# Design review: a minibinder against a halobacterial OB-fold protein

The target was an OB-fold domain-containing protein from Halobacteria.

Target sequence: MSRFPATRCANCGTVYGHRVSVCRECHADEMESHPISGRGTVYATTTIRVPSAKFEGDAPYEVCIVDVGTDEPVRVTARLTDREDPEPGDEVRFVERQNGTIYFEIHG

Starting binder: GSADVEWGEPEYDEDMDLLTVEAVIKGKRYIFIAEIDKDGRSGDSLSVEASPDISDDEAEYLLEAFFEFISDDYSKNEIVSVHIIRLP

This is the structural model for those sequences.
Amino acid sequence: MSRFPATRCANCGTVYGHRVSVCRECHADEMESHPISGRGTVYATTTIRVPSAKFEGDAPYEVCIVDVGTDEPVRVTARLTDREDPEPGDEVRFVERQNGTIYFEIHG
Amino acid sequence: GSADVEWGEPEYDEDMDLLTVEAVIKGKRYIFIAEIDKDGRSGDSLSVEASPDISDDEAEYLLEAFFEFISDDYSKNEIVSVHIIRLP
């Protein structure tokens, strides 16, 4: 099971699910690797039917907002690797980041 | 009243072209997810999708509030679609 590649501000300790170059809390520019548990829970979900030009060939696809980690989770926007009907509360696990997009799979 | 709106911190994911923000509007919780195209939308109309329990009139009001909130940072032609999700 893959660990989720979160990042952490070296100055204040704020954790981010996406890559950021400057901390949004303290504005320091030292971000460090902070792998966390790849287990998560679906917070919200929707189906993208009319995508941006970058994703035109992919629609329709599911987008999930996922709380990743066990103790102090970080919230990220992600897609699922399989065609499933996610619901809020579903347990998911991190699979990979591909071209910047975070992917999870439902883990029943 | 009309002043009963609380906005969370908007998050922009440049890899997925998605802007996400939570809000409390008239005591109900929502998530707005919008697709952003920095080069501008090529079509004439915006795509809007809302949770099934949100009426068309309600969705129109929520969308107007969302556009007002983001207007300093995004023009309407940069918004491809808006998804309005009512939270429990």

Every structure and binding outcome here was predicted by computer, and none was measured.

## The binder's fifth strand

Step 1 was H83Q, and the mutant looked like a setback for predicted binding. Binder His83 had rested against target Thr46 and Ile48, hydrogen-bonding to Thr46 and the backbone of Thr47. Glutamine kept everything except that backbone bond, suggesting that the histidine ring placed its polar atoms better.

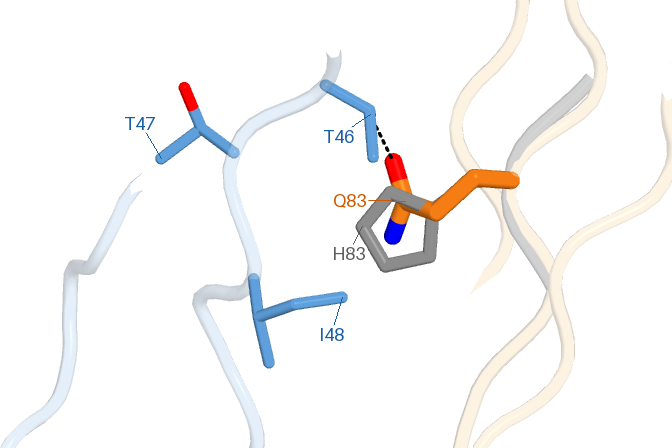
H83Q near target Thr46, Thr47 and Ile48, with the old side chain in gray, the new one in orange and target residues in blue. Here and below, any dashes link polar atoms that lie close in one sampled model; the description keeps to bonds found in a majority of the models.

## The first strand, its loop and the neighboring sheet

Step 2 combined D15R and M16R. Once they were made, the predicted interaction was severely undermined. In the binder's loop, Asp15 had touched target Gly100 and made a backbone hydrogen bond with Lys54, while Met16 nestled among target Thr77, Ala78, Arg79 and Thr101. The variant could not be placed reliably. Added positive charge near Lys54 and Arg79 was a plausible cause, though neither swap was tested alone.

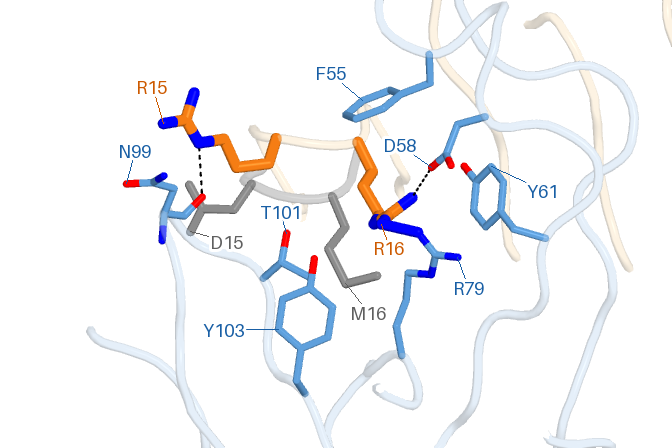
M16R and D15R near target Phe55, Asp58, Tyr61, Arg79 and Thr101.

Step 3, E11K, was flagged as a possible no-op for predicted affinity. Glu11, on the binder's first strand, had formed a salt bridge with target Arg24, whereas lysine only grazed target Arg75. Binder Ile85 picked up target Ala44. The tolerated charge reversal suggested that the bridge was dispensable.

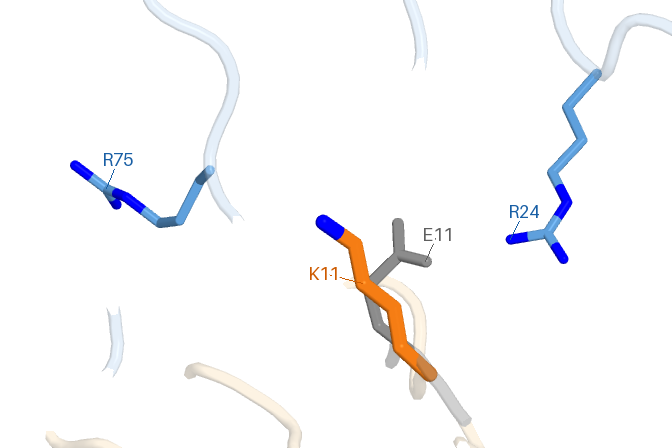
E11K with target Arg24 and Arg75.

In step 4, the L18H and D37H variant was predicted to be a much weaker binder than the incumbent. Histidine kept the contact that second-strand Leu18 had made with target Val63, while loop position 37 lost its faint touch on target Ala53. Binder Met16 lost target Ala78, and binder Glu35 lost target Pro51 and Tyr61, although Ile85 again reached Ala44. A polar ring may have suited the greasy Val63 patch poorly, but either swap could have been responsible.

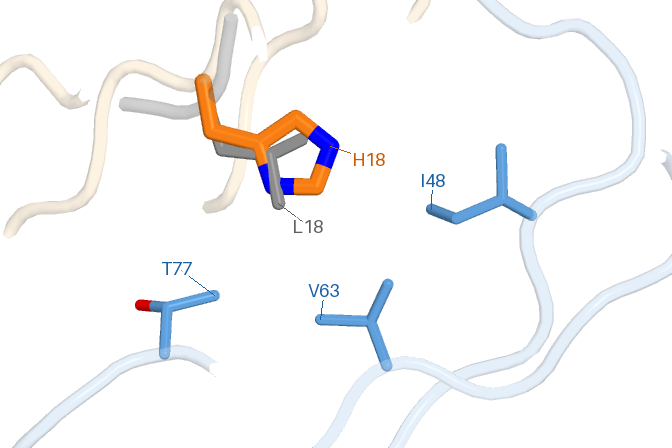
L18H with target Ile48, Val63 and Thr77.

Step 5 paired D13N with I33N, and the complex was predicted to bind far less tightly than the incumbent. Binder Asp13, on the first strand, had only brushed target His18 and Thr77, while Ile33, on the third, lay against target Ile65. No dependable binding arrangement emerged. Putting an amide against a hydrophobic partner seemed the likelier problem, though the pairing left that open.

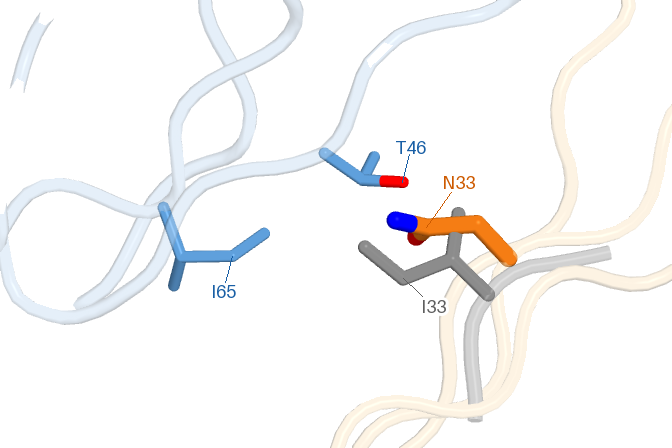
I33N with target Thr46 and Ile65.

With E14D in step 6, the binder was expected to engage the target much as before. This loop position hydrogen-bonded to target Lys54 through the backbone with either residue, which probably explained why a shorter side chain mattered little. Binder Ile85 also met target Ala44, to no evident benefit.

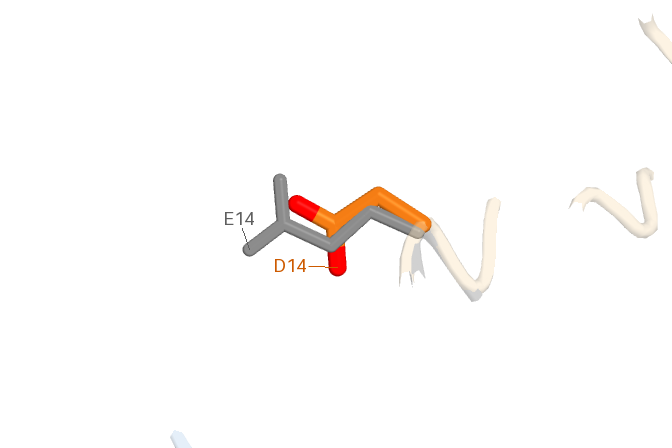
E14D, with no target residue close enough to be drawn.

## The fifth strand and the tail

Step 7 brought S81T and L87Y, and the mutant looked like a large retreat in predicted binding. Binder Ser81 had skimmed target Val50, while threonine found no lasting partner. In the binder's tail, tyrosine leaned on target Tyr43 as Leu87 had. Farther off, binder Asp17 lost its hydrogen bond to target Ser52, and binder Glu35 lost Pro51 and Tyr61. The added bulk may have shifted the binder, but the local contacts did not explain so large a drop.

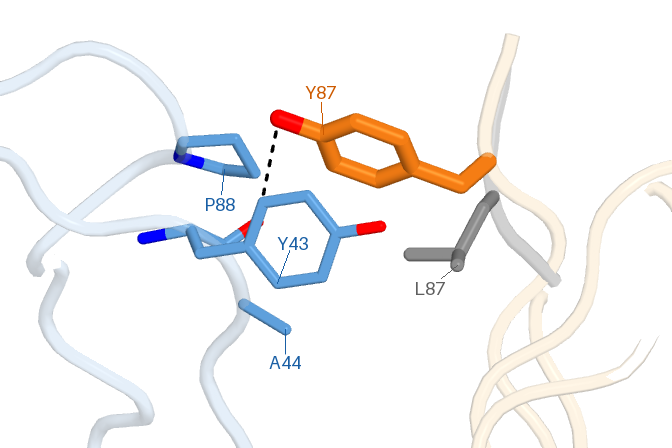
L87Y with target Tyr43, Ala44 and Pro88.

## Around the loop facing target Lys54

Once D15Y was made in step 8, the predicted interaction was strengthened, and this variant became the incumbent. Binder Tyr15 kept aspartate's Gly100 contact and backbone bond with Lys54, and added packing against target His18. Binder Met16 also reached target Val63. The aromatic ring presumably covered surface that aspartate could not, outweighing the loss of binder Asp17's contacts with Ser52 and Glu35's bond to Tyr61.

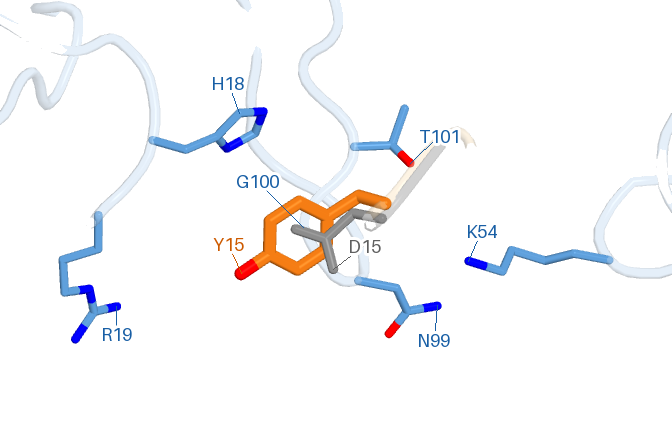
D15Y with target His18, Lys54, Asn99, Gly100 and Thr101.

Step 9, D13F, registered as probably neutral for predicted affinity. In the incumbent, binder Asp13 hydrogen-bonded to target His18; phenylalanine instead lay against His18 and Thr77. Binder Tyr15 traded His18 for target Asn99 and Asp17 regained Ser52, but binder Glu14 and Tyr15 lost their backbone bonds with Lys54. The two rings seemed to compete for His18, leaving no net gain.

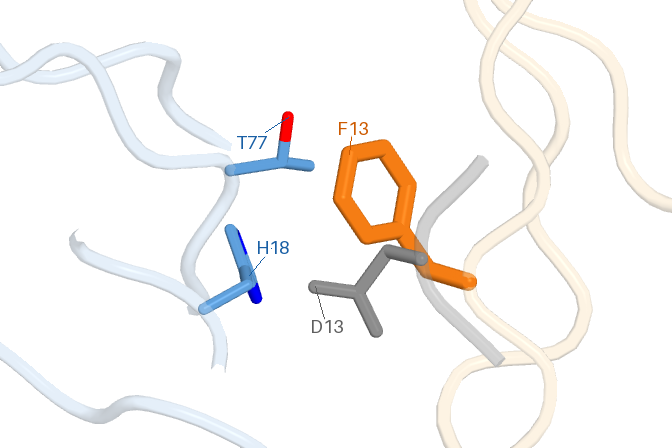
D13F with target His18 and Thr77.

In step 10, the M16Q and L87K variant was a weaker predicted binder than the incumbent. Binder Gln16 kept target Thr101 and hydrogen-bonded to the Thr77 backbone, but gave up methionine's packing with Val63, Thr77, Ala78 and Arg79. Binder Lys87 stayed on target Tyr43 and added a bond to its backbone. Elsewhere, binder Tyr15 lost His18, while Asp17 and Val80 gained target Ser52 and Val50, respectively. The new hydrogen bonds apparently failed to repay the lost packing, though the swaps were not separated.

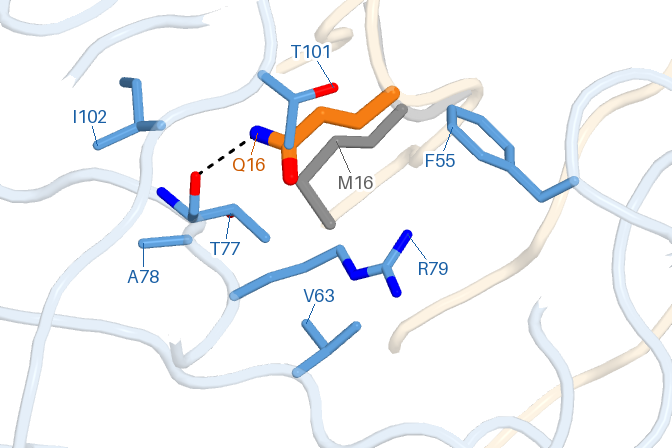
M16Q with target Val63, Thr77, Ala78, Arg79 and Thr101.

Step 11 tried M16Y alone, and the complex was predicted to hold together far less tightly. Binder Tyr16 kept target Val63 and Thr77 but left Ala78, Arg79 and Thr101 for Phe55 and Tyr61. Binder Tyr15 exchanged His18 for Phe55, Glu35 lost Pro51, and Val80 gained Val50. Together with the arginine and glutamine variants, this suggested a pocket suited to a slim, flexible, nonpolar side chain.

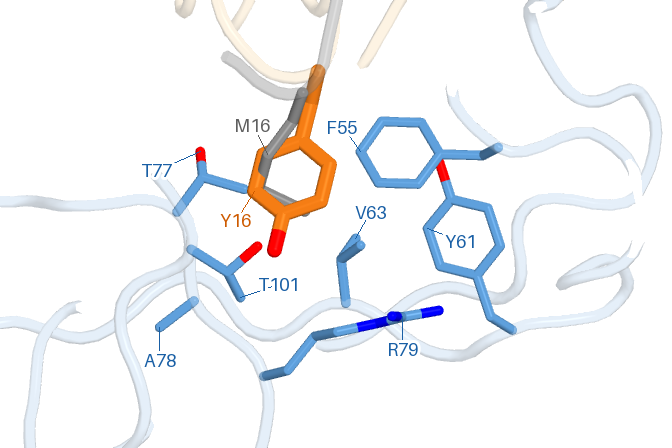
M16Y with target Phe55, Tyr61, Val63, Thr77, Arg79 and Thr101.

## The central strands and adjoining loop

With I33L in step 12, the binder was predicted to bind about as readily as before. Binder Leu33 touched target Thr46 in place of Ile65, and binder Ile85 also settled on Thr46. Set beside the asparagine variant, this hinted that hydrophobic character mattered more here than exact branching.

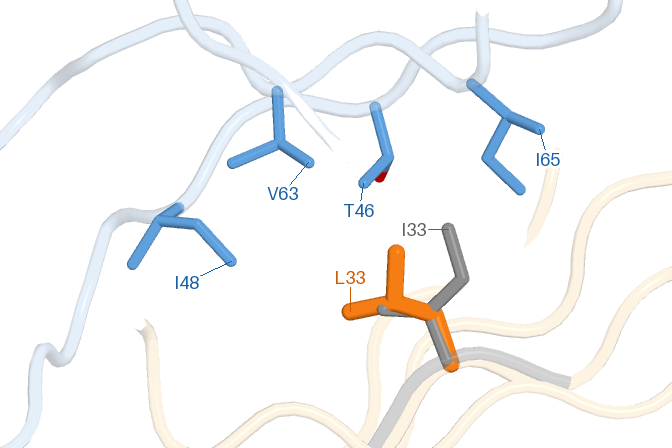
I33L with target Thr46, Ile48, Val63 and Ile65.

Step 13 was D17S, and the mutant looked like a wash for predicted binding. Asp17, on the binder's second strand, had formed a salt bridge with target Lys54. Serine made no persistent contact, and binder Glu14 lost its backbone bond with Lys54. The charge pair evidently added little, perhaps because water competed for it.

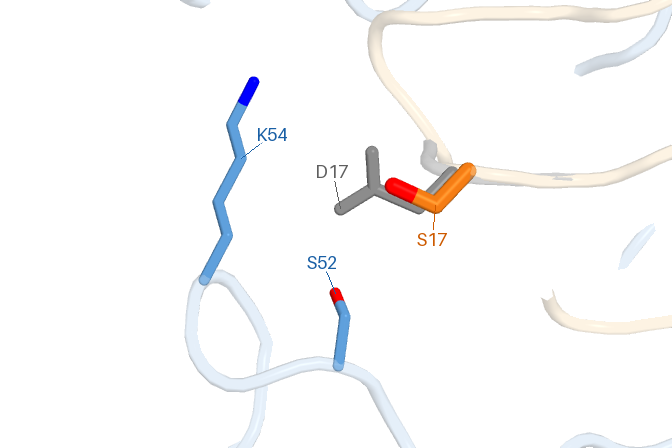
D17S with target Ser52 and Lys54.

Once Y15R and E49H were made in step 14, the modelled interaction was badly weakened. Binder Arg15 retained target Lys54 and Gly100 but lacked tyrosine's packing on His18. On the binder's fourth strand, histidine abolished Glu49's salt bridge with target Arg49. Binder Asp13 lost its bond to His18, and Met16 lost Val63. Both swaps made the binder less negative near basic target residues, and either might have driven the decline.

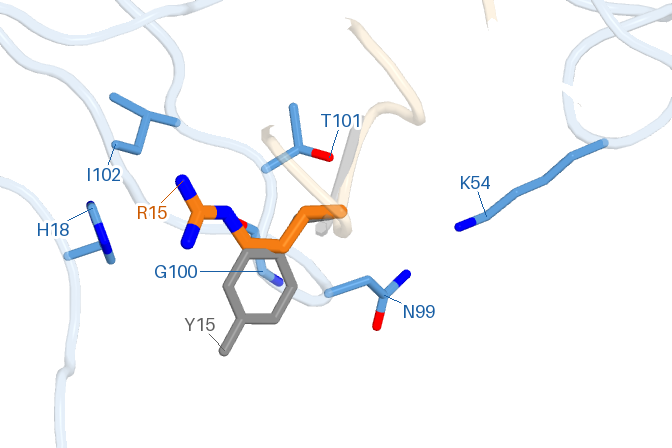
Y15R with target His18, Lys54, Asn99, Gly100 and Thr101.

Step 15, I25F with E35V, was flagged as a predicted affinity gain and became the incumbent. Binder position 25, on the second strand, had no regular target contact with either residue. On the third strand, Glu35 had lain against target Ile48 and Pro51 and hydrogen-bonded to the Ser52 backbone; valine packed against all of them without that bond. Binder Asp17 and Asp37 also gained contact with Ser52. A compact nonpolar group plausibly suited this patch better than a carboxylate, but an indirect contribution from Phe25 could not be excluded.

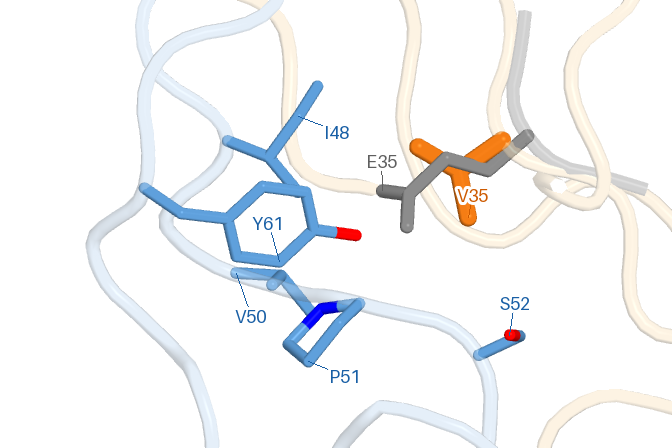
E35V with target Ile48, Val50, Pro51, Ser52 and Tyr61.

In step 16, the E22D variant was essentially no different from the incumbent in predicted binding and was not kept. On the binder's second strand, aspartate preserved glutamate's salt bridge with target Arg75 and its packing and hydrogen bond with Tyr43. Binder Asp13 and Leu18 also gained packing on target Thr77. Either acid appeared long enough.

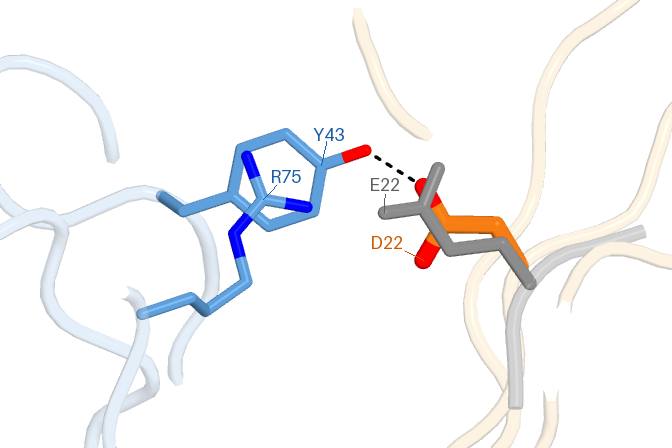
E22D with target Tyr43 and Arg75.

## The assembled interface

The best design carried D15Y, I25F and E35V. It was predicted to bind far better than the starting binder, with a confidently modelled interface.

Final binder: GSADVEWGEPEYDEYMDLLTVEAVFKGKRYIFIAVIDKDGRSGDSLSVEASPDISDDEAEYLLEAFFEFISDDYSKNEIVSVHIIRLP

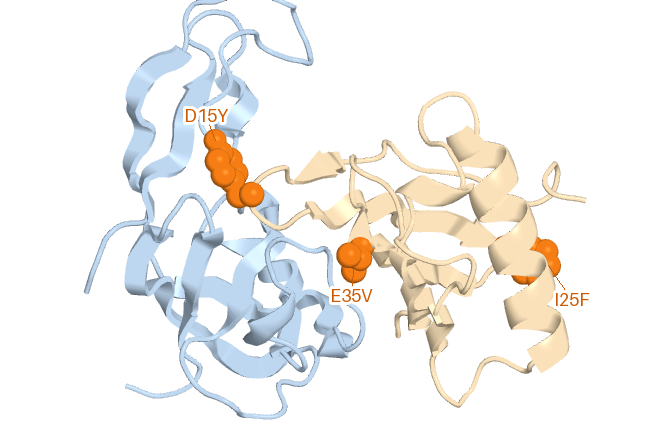
The final complex, with the target in pale blue, the binder in pale orange and the side chains that differ from the start as orange spheres.

## What the target wants

The predictions favored close, largely nonpolar packing. In the binder's loop, that meant Tyr15 against target His18 and Gly100, and flexible Met16 among target Val63, Thr77, Ala78, Arg79 and Thr101. Along the binder's sheet, it meant isoleucine or leucine at 33, and probably Leu18 against target Val63 and Val35 against target Ile48 and Pro51. Binder His83 was preferred over glutamine beside target Thr46, and either acid at binder position 22 served target Tyr43 and Arg75.

Binder positions 11, 13, 14 and 17 each tolerated a swap, and the salt bridges to target Arg24 and Lys54 looked individually expendable. The clearest thing to avoid was tyrosine at binder position 16. On weaker evidence from paired swaps, the predictions also disfavored arginine at 15, polar residues at 16, 18 or 33, histidine at 37 or 49, and replacing Ser81 or Leu87.